Client: A threonine flanked by an arginine and a serine marks a loop on my target, a methylated-DNA-[protein]-cysteine S-methyltransferase DNA binding domain-containing protein from Pseudomonadota.

The target sequence is: MTTEEWHIRAERMITDCIGQGRCITYADLAEAACIPAPHRIHQLTIWLEDLMERDHGLGQPLRAAVVVSRTSGIPARGFFEKLDALGPEDDADPATRHQRLLAQLIPG

The starting antibody Fv is: VH: QITLKESGPTLVKPTQTLTLTCTVSGFSLASDLVNWIRQPPGKALEWLGVIQFGGNTKYNAAFMSRLTITKDNSKNQVVLTMNNMDPVDTATYYCARDNPYATLISFDYWGQGTLVTVSS VL: DIQMTQSPSSLSASVGDRVTITCKASQDIREQLAWYQQKPGKAPKLLIYDAWTRATGVPDRFSGSGYGTDFTFTISSLQPEDIATYFCQQGRSTPVTFGQGTKLEIK

Backbone model:
Amino acid sequence: MTTEEWHIRAERMITDCIGQGRCITYADLAEAACIPAPHRIHQLTIWLEDLMERDHGLGQPLRAAVVVSRTSGIPARGFFEKLDALGPEDDADPATRHQRLLAQLIPG
Amino acid sequence: QITLKESGPTLVKPTQTLTLTCTVSGFSLASDLVNWIRQPPGKALEWLGVIQFGGNTKYNAAFMSRLTITKDNSKNQVVLTMNNMDPVDTATYYCARDNPYATLISFDYWGQGTLVTVSS
Amino acid sequence: DIQMTQSPSSLSASVGDRVTITCKASQDIREQLAWYQQKPGKAPKLLIYDAWTRATGVPDRFSGSGYGTDFTFTISSLQPEDIATYFCQQGRSTPVTFGQGTKLEIK
């Protein structure tokens, strides 16, 4: 029921997705992690930005890149805004930037 | 300034093929998705489909046998083609931008719409 | 397909009134609901997405709430420019589906 419990499940699900070479939607991740209602997607978004800060601070690939919008297949625009705030800009379009980030996470 | 504009208005005869072009400005088709949605007179809006960044499409199953959506990023155009038109397909047709800030499906900018009339 | 049922179909209210419109989904859509305003001869305008988030530039008098299958849209103090038809829309699954609409008129 605690915040730590769903963080653990979300992080595990992300790890599984990376290992399988696949992405997961925000809604499916929120469900799989059993984030308590209401405002599940908002809670998830806050945690994903924290995950981005942690991975960036450790010089690791950004695991949050596997979490995507169902319609577009790429992260929502808030992800790219956070990405720009963390470091060097990439002038490419969001889909190209996303593929580059995925290549760092999912070999081959 | 973000704008979308559908071609038309269009009058087609039953069995003919409808082609509508949505021309966009103020954003790039490499960065954002455009959907097609229609509204029959006095009825609810009906989602038709979307073309994704890689060229894959998702269509409403009710229309997918006669529906094609294509795009040309360099021309800022998204094209709807619908075969075998019938009078029940008479509607206002809209193109609309997928809301890039939502994590879930919604449409933040719409074209003004174009009337398609299907009659003999 | 997920059906969206709005009530009421039409509504008359006075300037300054609190207006409430409801939307019911045939299946659980969590918070994946949007609300639109459509004036005659005009395209829909997005007001609310993710059940409660106001789109950019939308006045504070517009709000949304709900989770699961039952959703509410509220105008806290009706203004003359709010005359329109209002639609809900689910975004959980394709095909994306819309409510039939609620026509709002001023007394």

Consultant: Every structure and outcome here comes from predicting the complex and assessing its interface, with nothing measured. Numbering is sequential along each chain. Binder residues carry VH or VL, and all others belong to the target. Each step modifies the best design so far, the incumbent.

Client: What does VH L33K + VH T103V do?

Consultant: The modelled interface deteriorates. Neither this variant nor the start can be placed reliably on the target, so contacts cannot explain why. The start remains the incumbent.

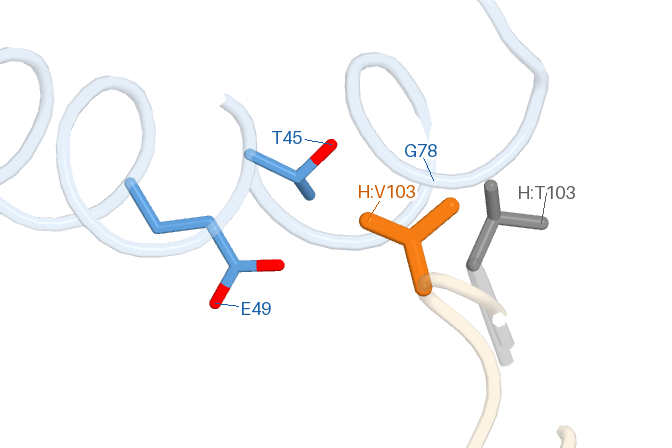
VH T103V near target Thr45, Glu49 and Gly78, with the old binder overlaid on the new pose, the old side chain gray, the new orange and target residues blue. The close-ups each come from a single predicted structure, whose polar contacts are dashed; a bond that most other predictions lack is treated as absent in the text.

Client: And VL W52D?

Consultant: The modelled interface improves, making this the incumbent. A credible pose appears, with VL Asp52 in CDR-L2 resting against His39 and hydrogen bonding to its side chain and backbone. A compact acceptor probably suits that spot better than a bulky indole.

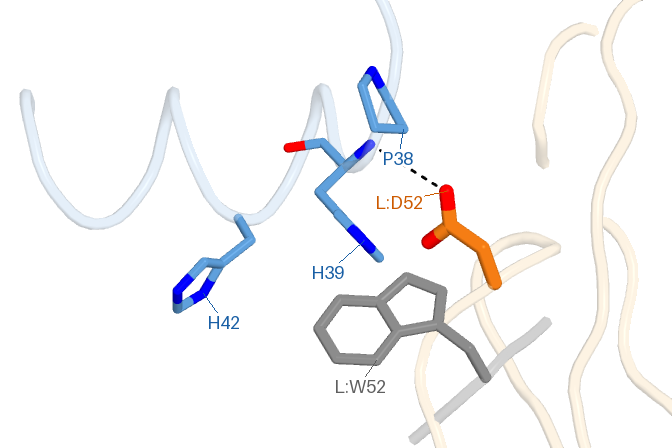
VL W52D beside target Pro38, His39 and His42.

Client: What about VL D52N?

Consultant: The modelled interface deteriorates sharply. The pose with its His39 bonds gives way to an uncertain placement. Asparagine is about the size of aspartate, which suggests that the charged carboxylate matters. VL Asp52 stays.

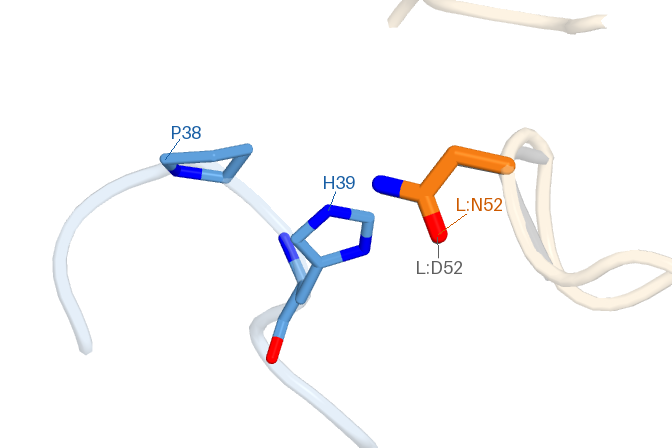
VL D52N overlaid on the earlier pose, with target Pro38 and His39.

Client: How does VH I105F fare?

Consultant: It improves the modelled interface and is carried forward. Both residues lie against Thr71, but VH Phe105, in CDR-H3, adds a hydrogen bond from its backbone, and VH Asp98 now touches Thr71 too. The ring may help seat the loop.

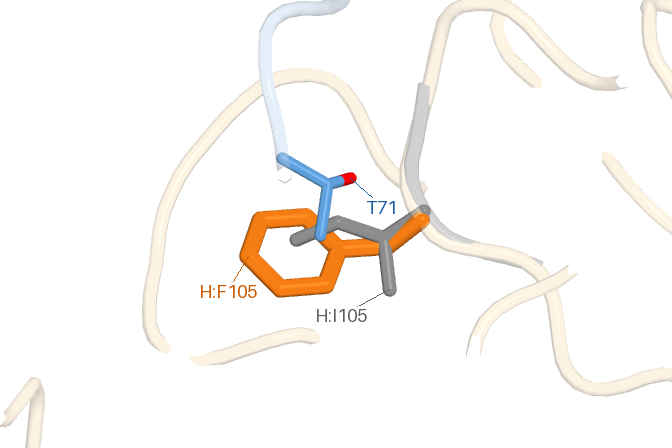
VH I105F against target Thr71.

Client: What happens with VH D32T?

Consultant: The modelled interface deteriorates badly. VH Asp32 in CDR-H1 forms a salt bridge with Arg77, which neutral threonine cannot do, and the variant has no dependable pose. That charge pair appears to be an anchor.

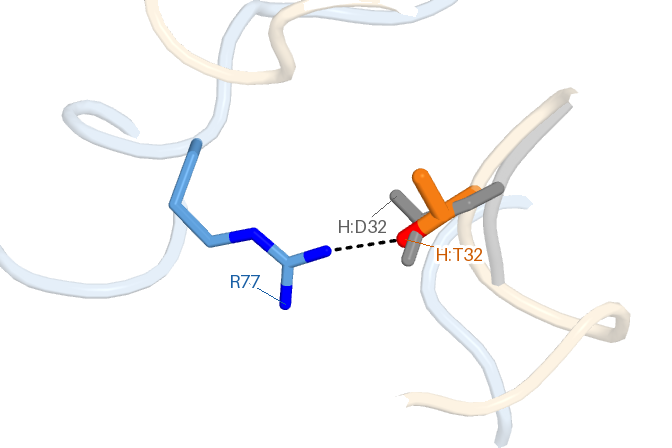
VH D32T beside target Arg77.

Client: And VH T103L?

Consultant: This step brings a large deterioration in the modelled interface. VH Thr103 in CDR-H3 nestles against Tyr26, whereas with leucine the binder's position becomes unclear. A larger, wholly nonpolar side chain may fit poorly there.

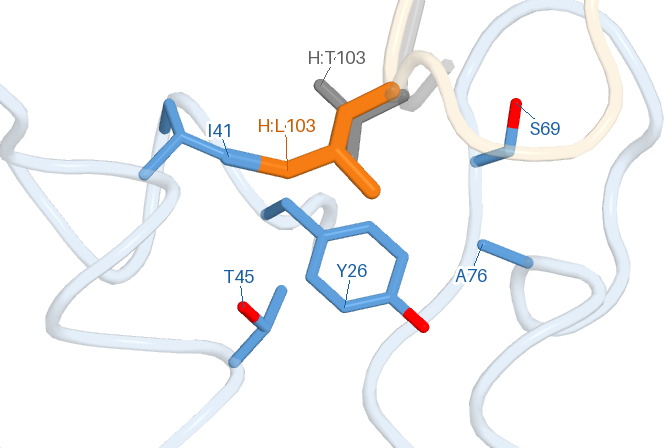
VH T103L among target Tyr26, Ile41, Thr45, Ser69 and Ala76.

Client: What does VL Q32F give?

Consultant: The modelled interface deteriorates steeply, so the incumbent stands. VL Gln32 in CDR-L1 touches Ala27, while phenylalanine leaves no trustworthy pose. A rigid hydrophobic ring may be ill suited to the charged surface nearby.

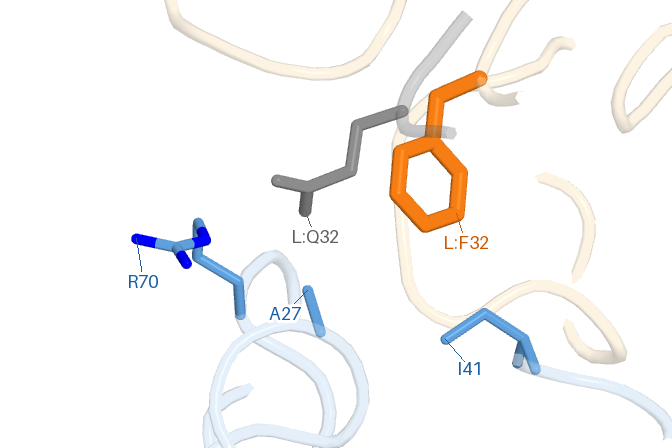
VL Q32F near target Ala27, Ile41 and Arg70.

Client: How about VH L104A + VL Q32E?

Consultant: The modelled interface improves greatly, and both mutations join the incumbent. VL Glu32 keeps the Ala27 contact and adds packing and a salt bridge with Arg70, despite sitting near the target's negative Asp28. In CDR-H3, VH Leu104 only grazes Thr71, and VH Ala104 lightly brushes Ser69 through Thr71.

Elsewhere, hydrogen bonds form from VH Asp98 to Thr71 and from the VH Ala102 backbone to Ser69. VL Glu31 settles against Arg40, while VL Arg30 loses its salt bridge to target Glu31. Charge pairing and reduced bulk may both help, but this step cannot separate them.

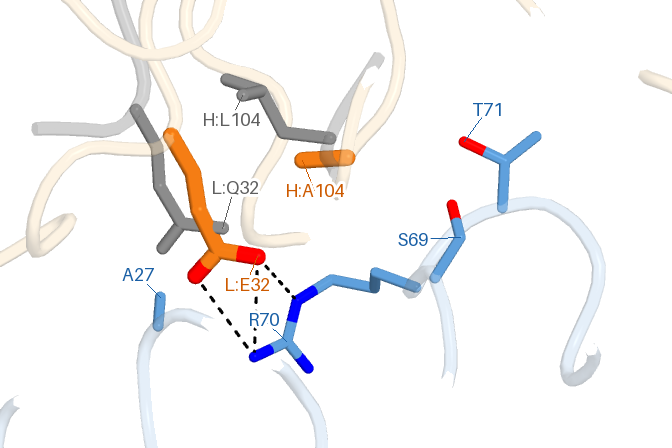
VH L104A + VL Q32E with target Ala27, Ser69, Arg70 and Thr71.

Client: What follows from VL D50G?

Consultant: The modelled interface deteriorates. VL Asp50 in CDR-L2 hardly reaches Ile41, and glycine makes no consistent contact, yet VL Glu31 loses its packing and salt bridge with Arg40. The aspartate may support neighbouring loops indirectly, and it stays.

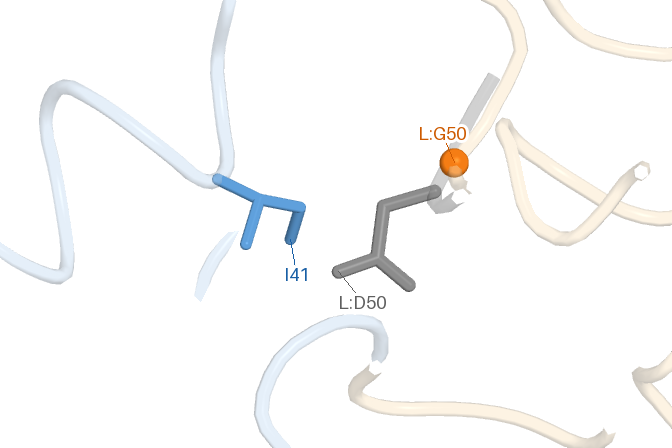
VL D50G near target Ile41.

Client: And VH T103M?

Consultant: Here the modelled interface deteriorates markedly. Methionine keeps the Tyr26 contact and the backbone bond with Arg70, and also reaches Ile41 and Ala76. However, the backbone bonds from VH positions 102 and 103 to Ser69 disappear, as does the pairing of VL Glu31 with Arg40. The extra packing seems to displace polar contacts.

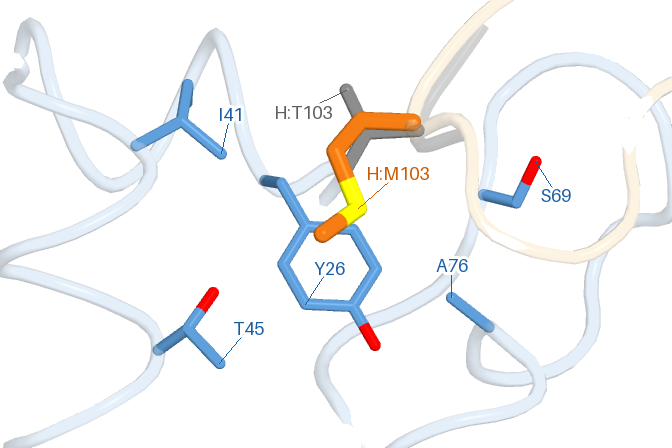
VH T103M among target Tyr26, Ile41, Thr45, Ser69 and Ala76.

Client: What about VH P100W + VH F105T?

Consultant: The modelled interface deteriorates severely. In CDR-H3, VH Trp100 retains proline's Arg77 contacts and spreads over Ile74, Ala76, Phe80 and Pro94. VH Thr105 hydrogen bonds to Thr71 but lacks the ring's packing, and VH Leu33 and VH Asp98 let go of Thr71. Loosening that region may outweigh the added surface, though neither mutation is tested alone.

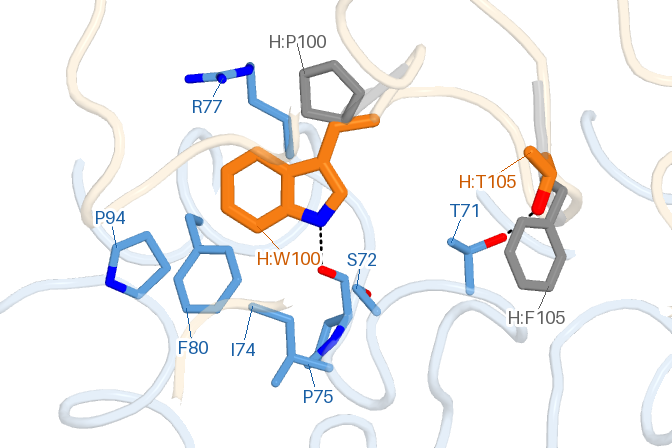
VH P100W + VH F105T with target Thr71, Ile74, Arg77, Phe80 and Pro94.

Client: How does VH A30Y compare?

Consultant: The modelled interface is essentially unchanged, and the incumbent stays. Either residue at this CDR-H1 position merely skims Asp93 and Pro94, suggesting a peripheral spot with room to spare.

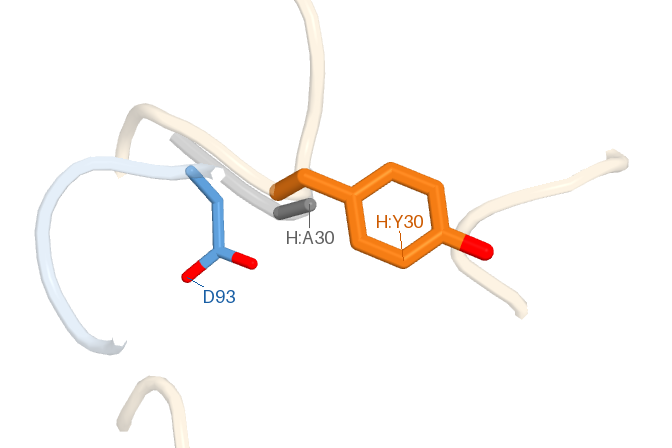
VH A30Y near target Asp93.

Client: And VH Y101F + VH F105M?

Consultant: Together they make the modelled interface deteriorate greatly. VH Tyr101 in CDR-H3 lies against Arg77 and Glu81 and hydrogen bonds to the latter. Phenylalanine, lacking the hydroxyl, keeps only Arg77. VH Met105 still touches Thr71 but loses the backbone bond, and VL Glu31 parts from Arg40. Either mutation could be responsible.

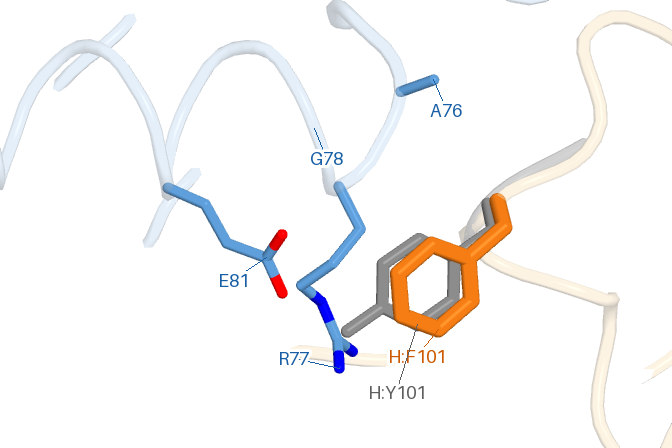
VH Y101F with target Ala76, Arg77, Gly78 and Glu81.

Client: What does VL E32D do?

Consultant: The modelled interface holds about level. The shorter acid gives up packing against Ala27 and Arg70 but preserves the Arg70 salt bridge, so charge probably matters more than length. The incumbent keeps glutamate.

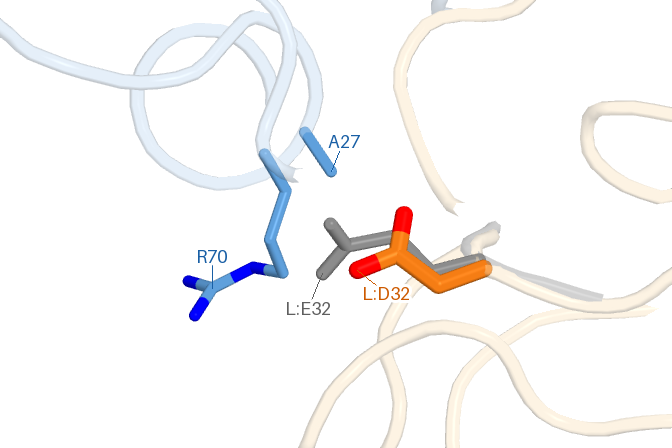
VL E32D beside target Ala27 and Arg70.

Client: What comes of VH Y101M + VL D52S?

Consultant: The modelled interface deteriorates sharply. VH Met101 touches Arg77 but loses Glu81. VL Ser52 still hydrogen bonds to the His39 side chain, without aspartate's packing or its bond to that residue's backbone. Each replacement does only part of the earlier job, and their costs cannot be told apart.

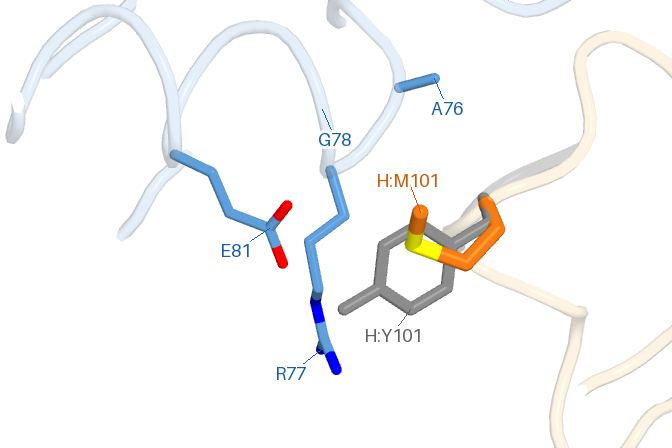
VH Y101M with target Ala76, Arg77, Gly78 and Glu81.

Client: How about VH L33F + VH Y101W?

Consultant: A large deterioration of the modelled interface follows. VH Leu33 in CDR-H1 sits against Thr71 and Ser72, whereas phenylalanine finds no lasting contact. VH Trp101 leaves Arg77 and Glu81 and only brushes Ile41. The combined bulk may force a different pose.

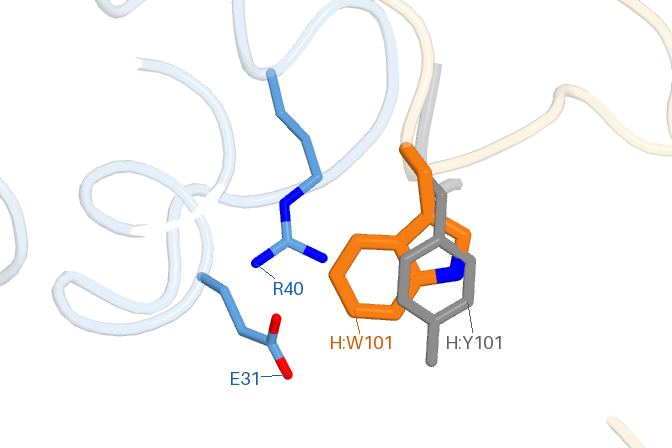
VH Y101W near target Glu31 and Arg40, with the old binder overlaid on the new pose.

Client: And VH T103Y?

Consultant: The modelled interface deteriorates heavily. Tyrosine adds Ile41, Thr45 and Ala76 to the Tyr26 contact, but its backbone no longer bonds to Ser69, and VL Glu31 loses Arg40. As with leucine and methionine, the likely problem is size.

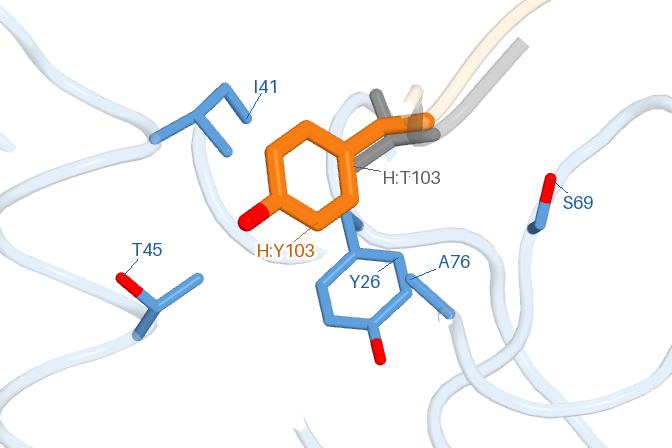
VH T103Y among target Tyr26, Ile41, Thr45, Ser69 and Ala76.

Client: What happens with VH P100S + VH Y101D?

Consultant: The modelled interface deteriorates by a wide margin. VH Ser100 adds a hydrogen bond to Arg77 and VH Asp101 forms a salt bridge with it, but the Glu81 contacts vanish, along with the bond from VH Ala102 to Ser69. Losing proline's rigidity, or placing an acid near Glu81, could offset the gains.

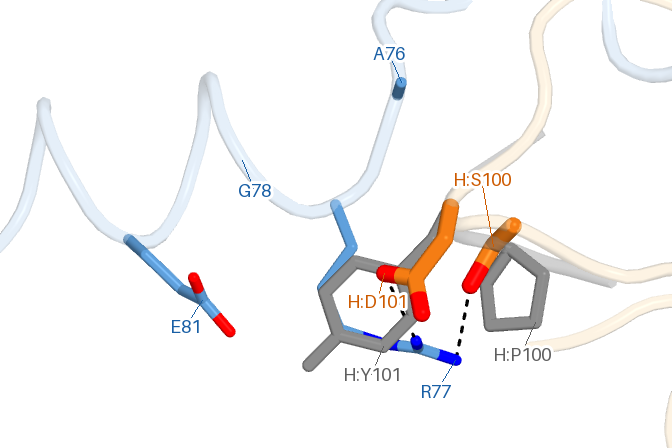
VH P100S + VH Y101D with target Ala76, Arg77, Gly78 and Glu81.

Client: Which design ranks highest overall?

Consultant: The incumbent carrying VH L104A + VH I105F + VL Q32E + VL W52D. Its modelled interface is greatly improved over the start and is predicted with confidence.

Its sequence is: VH: QITLKESGPTLVKPTQTLTLTCTVSGFSLASDLVNWIRQPPGKALEWLGVIQFGGNTKYNAAFMSRLTITKDNSKNQVVLTMNNMDPVDTATYYCARDNPYATAFSFDYWGQGTLVTVSS VL: DIQMTQSPSSLSASVGDRVTITCKASQDIREELAWYQQKPGKAPKLLIYDADTRATGVPDRFSGSGYGTDFTFTISSLQPEDIATYFCQQGRSTPVTFGQGTKLEIK

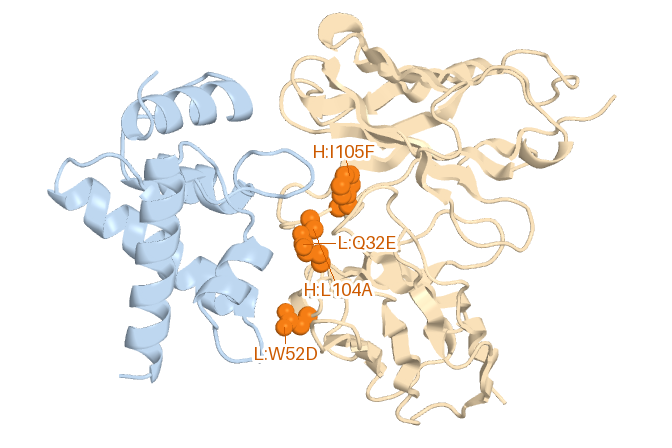
The whole final complex, with the target pale blue, the binder pale orange and side chains that differ from the start as orange spheres.

Client: So what does this target want from a binder?

Consultant: The predictions favor a close fit around the target loop from Ser69 to Ser72. VH Asp98 and the backbones of VH Ala102, VH Thr103 and VH Phe105 supply hydrogen bonds, while VH Leu33 adds packing. That arrangement goes with a small threonine at VH 103, an aromatic ring at VH 105 and possibly a small residue at VH 104.

Around it, they favor acids: VH Asp32 for Arg77, VL Asp52 for His39, VL Glu31 for Arg40, and either acid at VL 32 for Arg70. VH Pro100 and VH Tyr101 cover the helix at Arg77 and Glu81, although the evidence for keeping them comes only from paired mutations.

They disfavor neutralizing VH Asp32 or VL Asp52, enlarging VH Thr103, and putting phenylalanine at VL 32 or glycine at VL 50. In these models, extra packing does not pay when established hydrogen bonds and salt bridges are lost with it.